# Reading a Binder Interface: Edits Against the Copper Chaperone CopZ

The target is CopZ, a copper chaperone from Bacillaceae, and the binder is a 94-residue helical miniprotein.

Target sequence: METIIFNVEGMSCGHCVNSIKEALNELEGVCHSNVSLDDKTVEVKYDTSVIDVSKVREAIVDTGYQVIA
Starting binder sequence: GPEEEDEVIRIFSSLSLDELERRALRVIERAESFISEEARAIVEHALSLAERFKRAGEYKKAKRLLLNIVGIFLEVPEAKEIAVEEAEEIKASQ

Predicted complex (target, then binder):
């Protein structure tokens, strides 16, 4: 299990927070996520033996947001 | 408030993908002048991505993006009023 924090642009709405959480929860290997509009961050706890970070990042980007770090 | 915004999202989410796209485009046309240039760029990007997912058969991803667009308009009072009107029209048509 590893934890990563993504810095994300474009998060501007309460529904958008839930949308990202739902997309991440659909991924096998994602255990927990925390989305902060105030910090513009998405924190993800995931199993590195099941999924790599590039797939986690892709799921966030696919919801319409830009990952800047 | 938050309950009204949740209800709007629920109403839009009840639509088929094609109907949702049409209704989201109407919200954009009517309300884009009320949101910032930055928010409009996000909306334009989300629309383009939704179309790509639709063509690829990724309908759940496309629908998620279209609902996020509606959500962006709900954050601005004048745009929210327009999205609420659209949701009321949807309910009346069902």
């Amino acid at each position: 299990m590893e934890t990563i924090i993504f810095n994300v642009e474009g998060m501007s709405c309460g529904h958008c927070v839930n949308s990202i959480k739902e997309a991440l929860n659909e991924l096998e290997g994602v255990c927990h996520s925390n989305v902060s509009l105030d910090d513009k961050t998405v924190e993800v706890k995931y199993d590195t033996s099941v999924i790599d970070v590039s797939k986690v990042r892709e799921a966030i980007v696919d919801t319409g947001y830009q990952v800047i770090a | 408030g938050p309950e009204e915004e949740d209800e709007v999202i629920r109403i839009f989410s009840s639509l088929s993908l094609d109907e949702l796209e049409r209704r989201a485009l109407r919200v954009i046309e009517r309300a884009e002048s009320f949101i910032s240039e930055e928010a409009r760029a996000i909306v334009e990007h989300a629309l383009s991505l939704a179309e790509r997912f639709k063509r690829a058969g990724e309908y759940k991803k496309a629908k998620r993006l279209l609902l996020n667009i509606v959500g962006i308009f709900l954050e601005v009072p004048e745009a929210k009023e327009i999205a609420v009107e659209e949701a009321e029209e949807i309910k009346a048509s069902q």

Structures and outcomes alike are computed: the binding verdicts here come from scoring predicted complexes, not from measurements.

The site on the target combines a loop (Met11, Ser12, Cys13), the helix that follows it (Gly14, His15, Cys16, Ser19, Glu22, Ala23, Glu26) and a second patch running from Val61 to Tyr65. CopZ proteins carry copper through the two cysteines of this first loop and helix.

In the starting model, the binder uses mainly its helices 3 and 4. On helix 3, Ile42 meets target Gly10, His45 meets Gly64, and Leu49 and Phe53 both rest against Asp62. On helix 4, Lys60 and Arg64 form salt bridges with Glu26, and Lys61 forms one with Asp62. Leu65 touches Thr63, Asn68 hydrogen-bonds to His15, Ser19 and the backbone of Thr63, and Glu75 sits against Cys13. Ile9 on helix 1 adds a contact with His15.

Each mutant below is built from the current lead, meaning the best design so far, and is compared with it.

## 1. Phenylalanine 53 to tyrosine, with isoleucine 72 to tryptophan

After these two edits together, does predicted binding to the target go down? In the starting design, Phe53 on helix 3 lies against target Asp62, while Ile72 on helix 4 only grazes Ser12 and Cys13.

Result: No, it goes up instead; the mutant is predicted to be better and becomes the current lead. Trp72 now covers Met11, Cys13, Gly64 and Tyr65 and hydrogen-bonds to Tyr65. Tyr53 keeps Asp62 and adds a hydrogen bond to it. Ile42 and Leu49 lose their contacts with Gly10 and Asp62. The large aromatic surface of tryptophan probably helps, but the edits came together, so neither earns the credit alone.

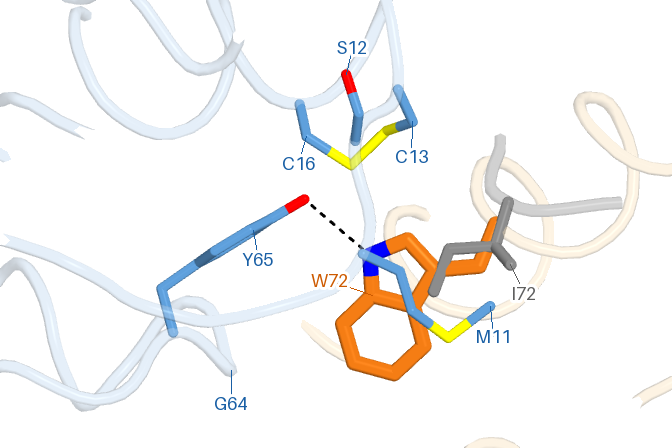
Isoleucine 72 to tryptophan, with the old side chain in gray, the new one in orange, and target residues including Met11, Cys13, Gly64 and Tyr65 in blue. The close-ups each come from a single predicted structure, whose polar contacts are dashed; some don't hold up in repeat predictions, and the text doesn't count them.

## 2. Asparagine 68 to tyrosine

How does this edit alter the way the binder is predicted to recognise the target? Asn68, on helix 4, hydrogen-bonds to His15, Ser19 and the backbone of Thr63, and also touches Cys16.

Result: Predicted recognition worsens, by a large margin, and the current lead stays. The model offers no reliable placement for Tyr68. A likely reason is that tyrosine is much bulkier than asparagine and lacks its amide group.

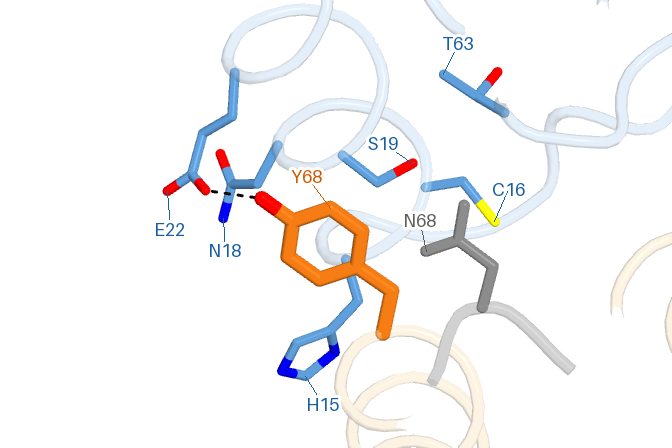
Asparagine 68 to tyrosine, drawn with target residues His15, Cys16, Ser19 and Thr63.

## 3. Leucine 49 to tyrosine, with lysine 60 to asparagine

For predicted binding, is this double mutant an upgrade or a downgrade? Leu49, on helix 3, makes only slight contact with target Val61. Lys60, at the start of helix 4, lies along Glu26 and forms a salt bridge with it.

Result: A downgrade, and a large one in the predictions; the current lead is kept. Tyr49 makes fuller contact with Val61, but Asn60 holds no steady contact. Asparagine is uncharged, so losing the salt bridge to Glu26 may contribute, though the pair cannot be separated.

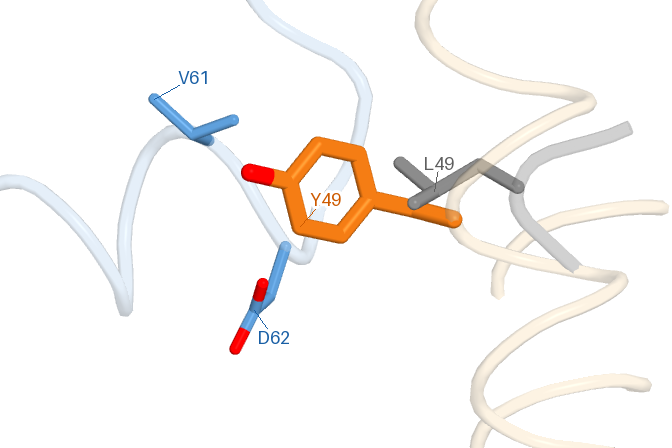
Leucine 49 to tyrosine, drawn with target residues Val61 and Asp62.

## 4. Leucine 67 to tyrosine

What is the verdict on this edit: a help, a hindrance, or neither for predicted binding? Leu67, on helix 4, has just a glancing contact with target His15.

Result: A hindrance; predicted binding falls far below the current lead, which stands. Tyr67 cannot be placed with confidence. So slight a contact does not explain so large a drop. Tyrosine's extra size may be poorly tolerated here, but that is only an inference.

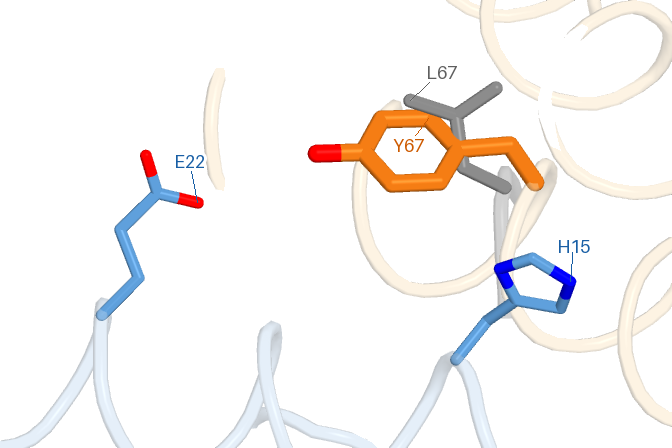
Leucine 67 to tyrosine, drawn with target residues His15 and Glu22.

## 5. Tyrosine 53 to leucine

Suppose this edit were dropped from the panel. Would that mean missing a better predicted binder? Tyr53 is the residue introduced in the first mutant; it touches target Asp62 and hydrogen-bonds to it.

Result: Yes, keep it; the mutant is predicted to bind better and becomes the current lead. Leu53 still lies against Asp62, without the hydrogen bond, and neighboring Leu49 regains its own contact with Asp62. Perhaps a smaller, nonpolar side chain suits this spot better, although the contacts alone do not show why losing a hydrogen bond should pay off.

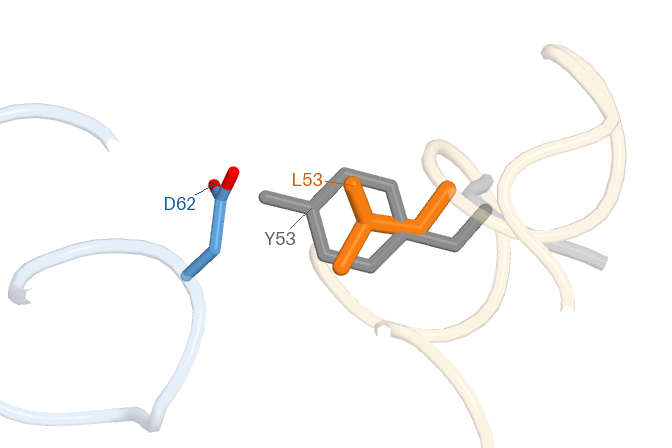
Tyrosine 53 to leucine, drawn with target residue Asp62.

## 6. Leucine 65 to alanine

Does this edit strengthen the binder's predicted hold on the target? Leu65, on helix 4, rests against target Thr63.

Result: No, predicted binding gets much weaker, and the current lead remains. Ala65 has no dependable position in the model. Alanine is far smaller than leucine, so a loss of nonpolar contact surface is the likely reason.

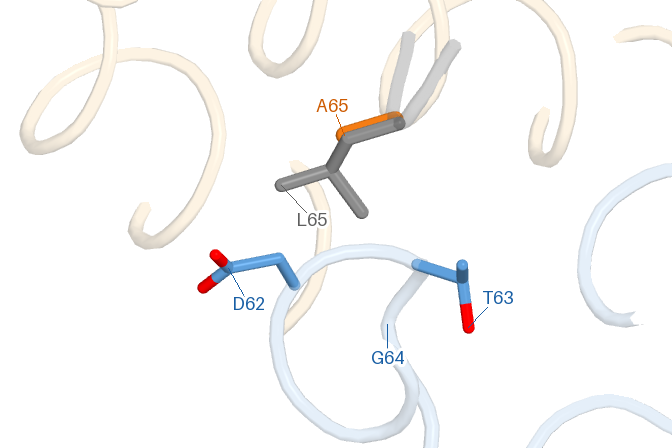
Leucine 65 to alanine, drawn with target residues Asp62, Thr63 and Gly64.

## 7. Tryptophan 72 to arginine

After this edit, does predicted binding go down? Trp72 covers target Met11, Cys13, Gly64 and Tyr65, and hydrogen-bonds to Tyr65.

Result: Yes, it goes down, and by a lot; the current lead stays. Arg72 keeps contact only with Tyr65. Binder residues Ala39 and Ile42 lose Met11, and Asn68 loses its contact with Cys16, while Glu75 gains a hydrogen bond to Ser12. A charged, nonaromatic side chain is probably a poor substitute for tryptophan's broad surface.

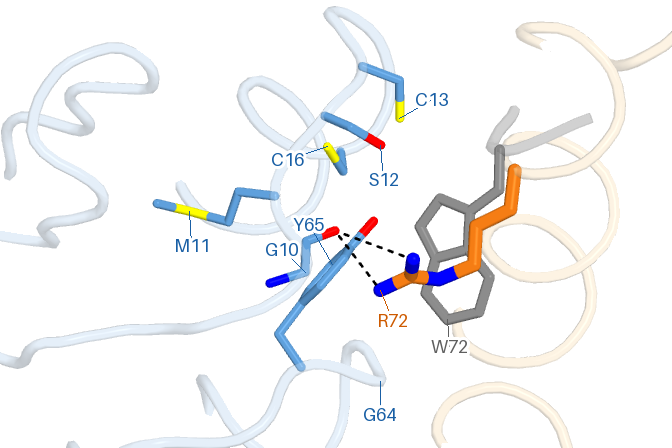
Tryptophan 72 to arginine, drawn with target residues including Met11, Cys13, Gly64 and Tyr65.

## 8. Asparagine 68 to glutamine

How does this edit alter the way the binder is predicted to recognise the target? Asn68 hydrogen-bonds to His15, Ser19 and the backbone of Thr63, and touches Cys16. Glutamine carries the same amide on a longer side chain.

Result: Predicted recognition worsens greatly, so the current lead is unchanged. Gln68 finds no trustworthy position. Since the chemical group is the same, the added length is the probable problem.

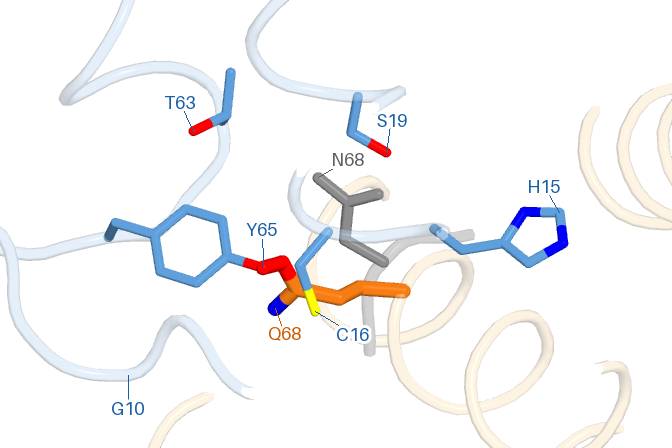
Asparagine 68 to glutamine, drawn with target residues His15, Cys16, Ser19 and Thr63.

## 9. Lysine 61 to isoleucine, with leucine 67 to valine

Is this double mutant an upgrade or a downgrade for predicted binding? Lys61, on helix 4, touches target Asp62 and forms a salt bridge with it; Leu67 makes a faint contact with His15.

Result: A downgrade, again a large one by prediction, and the current lead stands. Neither new side chain is placed reliably. Isoleucine has no charge to offer Asp62, which may well matter, but the valine edit could share the blame.

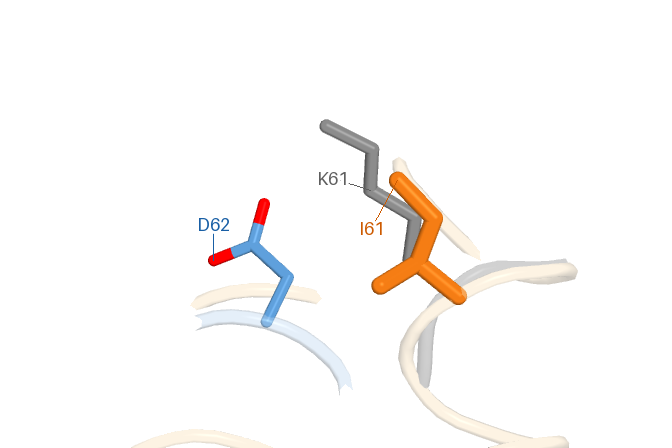
Lysine 61 to isoleucine, with the variant laid onto the earlier design's pose, beside target residue Asp62.

## 10. Arginine 64 to lysine, with glutamate 75 to lysine

What is the verdict on this pair: a help, a hindrance, or neither for predicted binding? Arg64 lies over target Ser19 and Ala23 and forms a salt bridge with Glu26. Glu75, further along helix 4, touches Cys13 and hydrogen-bonds to the backbone of Gly14.

Result: A hindrance, with predicted binding far worse; the current lead is kept. Neither lysine settles into a confident position. At 64 the positive charge is retained, while at 75 it is reversed, which could be harmful. The pair does not reveal which edit matters more.

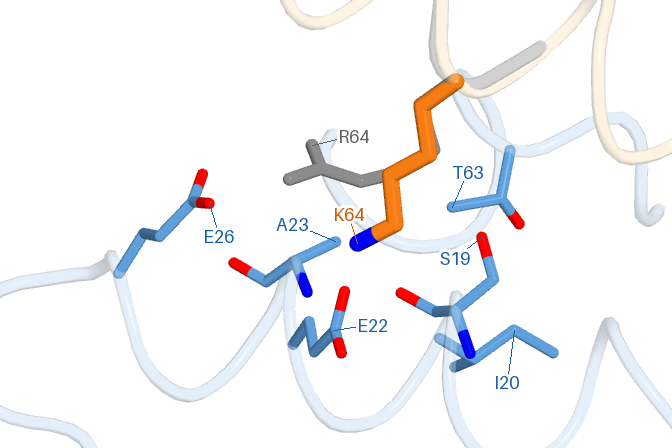
Arginine 64 to lysine, with the variant laid onto the earlier design's pose, near target residues Ser19, Ala23 and Glu26.

## 11. Leucine 65 to asparagine

If this edit were dropped from the panel, would a better predicted binder be missed? Leu65 makes a nonpolar contact with target Thr63.

Result: No, drop it; predicted binding declines sharply and the current lead holds. Asn65 has no well-defined place in the model. Asparagine is polar where leucine is greasy, and that is the likeliest cause.

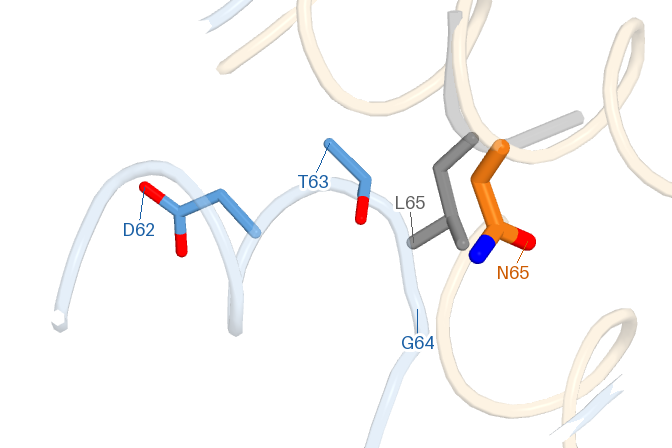
Leucine 65 to asparagine, drawn with target residues Asp62, Thr63 and Gly64.

## 12. Arginine 64 to histidine, with tryptophan 72 to valine

Does this pair strengthen the binder's predicted hold? Arg64 covers Ser19 and Ala23 and pairs with Glu26 on the target, while Trp72 spans Met11, Cys13, Gly64 and Tyr65, with a hydrogen bond to Tyr65.

Result: No, the predicted hold becomes far weaker, and the current lead stays. Both new residues lack a confident placement. Valine is much smaller than tryptophan and not aromatic, a plausible part of the loss, but the histidine edit came with it.

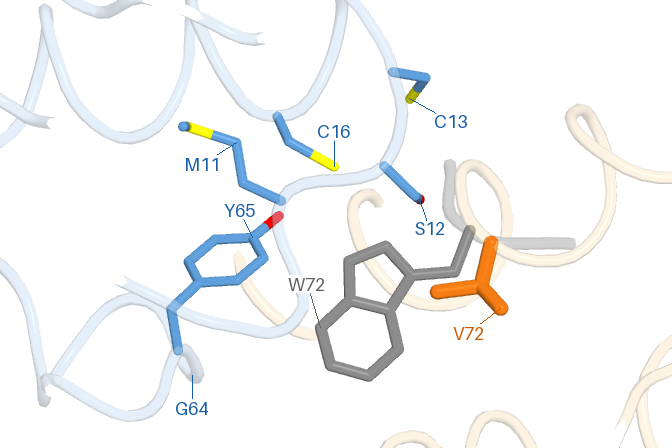
Tryptophan 72 to valine, drawn with target residues including Met11, Cys13, Gly64 and Tyr65.

## 13. Arginine 64 to tyrosine, with leucine 65 to alanine

After both edits, does predicted binding go down? Arg64 touches target Ser19 and Ala23 and forms its salt bridge with Glu26; next to it, Leu65 meets Thr63.

Result: Yes, it goes down heavily, and the current lead is retained. The model places neither Tyr64 nor Ala65 with confidence. Alanine 65 is already predicted to be very harmful alone, so this mutant says little about tyrosine 64 itself.

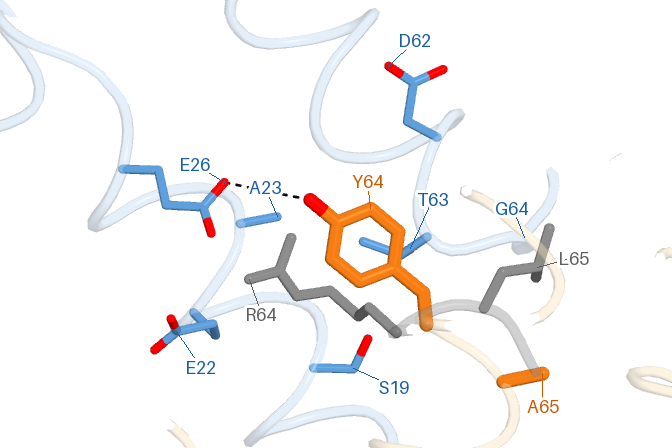
Arginine 64 to tyrosine and leucine 65 to alanine, drawn with target residues including Ser19, Ala23, Glu26 and Thr63.

## 14. Arginine 64 to lysine, with glutamate 75 to aspartate

How does this pair alter predicted recognition of the target? Arg64 contacts Ser19 and Ala23 and pairs with Glu26. Glu75 touches Cys13 and hydrogen-bonds to the backbone of Gly14.

Result: Predicted recognition is far worse, and the current lead remains. Neither new side chain has a reliable pose. Both edits preserve charge, so charge alone does not seem to be enough; size and shape probably count too, at one position or both.

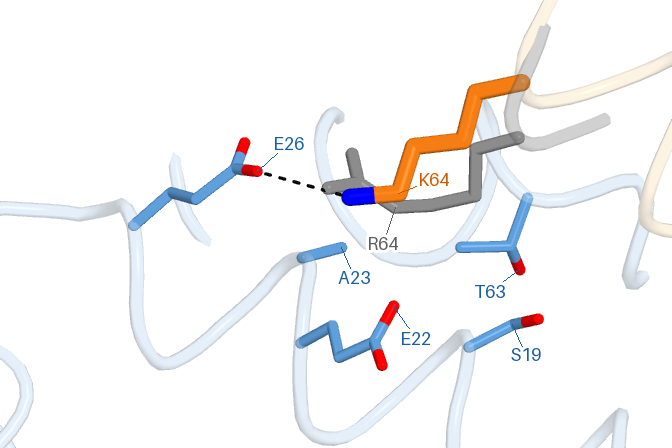
Arginine 64 to lysine, drawn with target residues including Ser19, Ala23 and Glu26.

## 15. Alanine 39 to isoleucine

Is this mutant an upgrade or a downgrade for predicted binding? Ala39, on helix 3, is a small residue touching target Met11.

Result: Neither; it is a sideways move in the predictions, and the current lead is not replaced. Ile39 still touches Met11, but Ile42 loses its contact with that same residue. The added nonpolar bulk may simply take over a contact that was already being made.

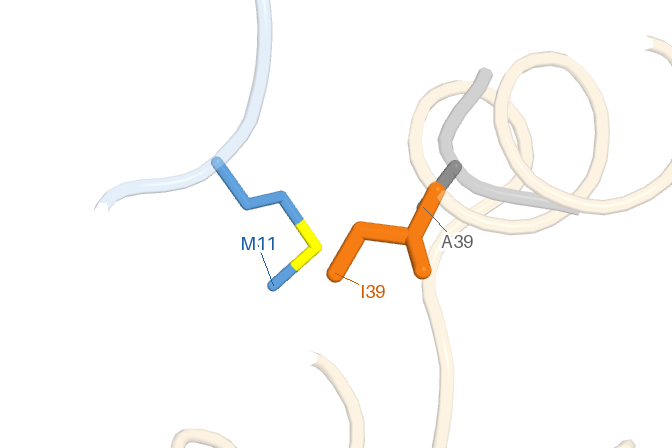
Alanine 39 to isoleucine, drawn with target residue Met11.

## 16. Asparagine 68 to leucine

What is the verdict on this edit: a help, a hindrance, or neither for predicted binding? Asn68 hydrogen-bonds to target His15, Ser19 and the backbone of Thr63, and touches Cys16. Leucine is close to it in size but nonpolar.

Result: A hindrance, and a large one by prediction; the current lead stands. Leu68 cannot be positioned confidently. Leucine cannot form side-chain hydrogen bonds, which is the probable reason.

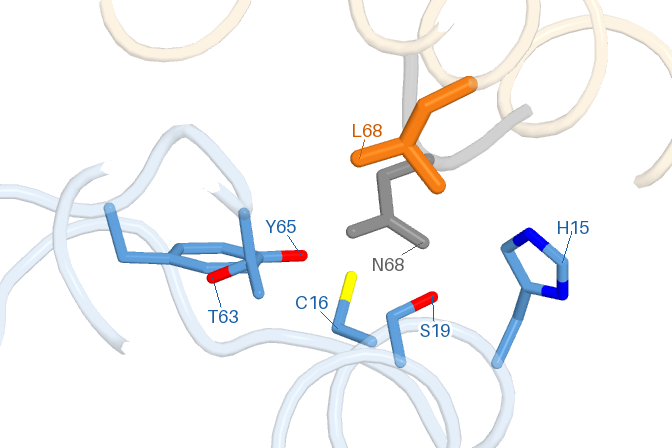
Asparagine 68 to leucine, drawn with target residues His15, Cys16, Ser19 and Thr63.

## 17. Glutamate 75 to asparagine

Would dropping this edit from the panel mean missing a better predicted binder? Glu75 touches target Cys13 and hydrogen-bonds to the backbone of Gly14.

Result: No, it is predicted to bind about the same, and the current lead stays in place. Asn75 shifts its contact to Ser12 and gives up those with Cys13 and Gly14. The negative charge therefore seems dispensable here, at least when this position changes alone.

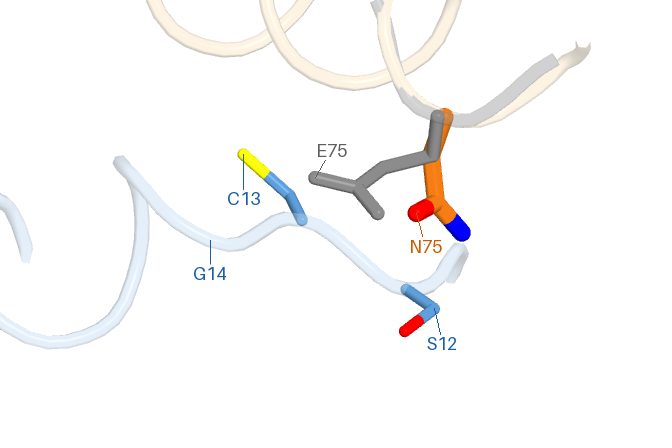
Glutamate 75 to asparagine, drawn with target residues Ser12, Cys13 and Gly14.

## 18. Leucine 53 to alanine, with leucine 65 to isoleucine

Does this pair strengthen the binder's predicted hold on the target? Leu53 lies against Asp62, and Leu65 against Thr63.

Result: No, predicted binding gets weaker, and the current lead is kept. Ala53 has no steady contact, while Ile65 touches Asp62, Thr63 and Gly64. Elsewhere on the binder, His45 gains Gln66, Ile42 loses Met11, Leu49 loses Asp62, and Glu38 comes near target Glu9, a like charge. Alanine's small size probably contributes, but the two edits are not separated.

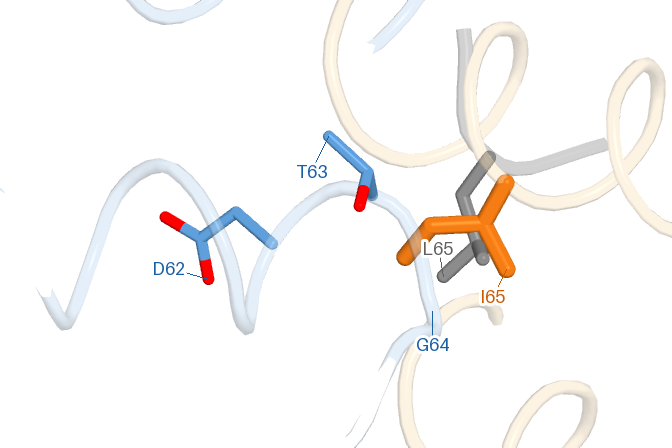
Leucine 65 to isoleucine, drawn with target residues Asp62, Thr63 and Gly64.

## The best design

The overall best is the mutant from trial 5. It differs from the start at two positions, with leucine at 53 and tryptophan at 72, and is predicted to be far better than the starting design.

Final binder sequence: GPEEEDEVIRIFSSLSLDELERRALRVIERAESFISEEARAIVEHALSLAERLKRAGEYKKAKRLLLNIVGWFLEVPEAKEIAVEEAEEIKASQ

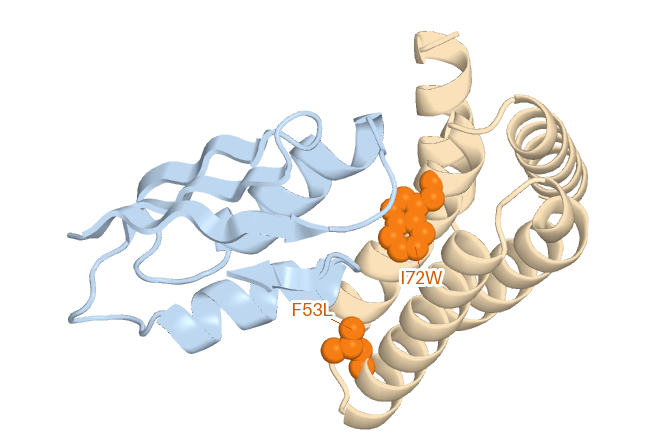
The whole final complex, with the target in pale blue, the binder in pale orange, and the side chains that differ from the start as orange spheres.

## What this target wants from a binder

The predictions favor a binder whose helix 4 carries most of the interface, with helix 3 in support.

At position 72, facing Met11, Cys13, Gly64 and Tyr65, they favor a large aromatic. Tryptophan arrives alongside another edit, but replacing it with arginine alone is very costly, and valine fares badly in a pair.

Position 68 is the most demanding. Asparagine meets His15, Ser19 and Thr63, and tyrosine, glutamine and leucine all fail badly in the predictions. Both the amide and its short reach appear to matter.

Position 65, against Thr63, calls for a nonpolar side chain of leucine's size; alanine and asparagine are both predicted to be very harmful. Isoleucine is tested only in a losing pair, so it remains open.

Position 53, beside Asp62, favors leucine over tyrosine. Alanine there belongs to a losing pair, so its own cost is uncertain.

The target's acidic residues, Glu26 and Asp62, suit positive partners: Lys60 and Arg64 for the first, Lys61 for the second. Every mutant that alters one of these is predicted to be far worse, but always with a second edit, so keeping them is prudent rather than proven. Leu67 also seems best left alone, although its faint contact does not explain why.

There is more freedom at 39, where isoleucine matches alanine, and at 75, where asparagine matches glutamate. Extra bulk at 39 brings no predicted gain.

What to avoid, then, is resizing Asn68, shrinking or polarizing Leu65, and giving up the aromatic at 72.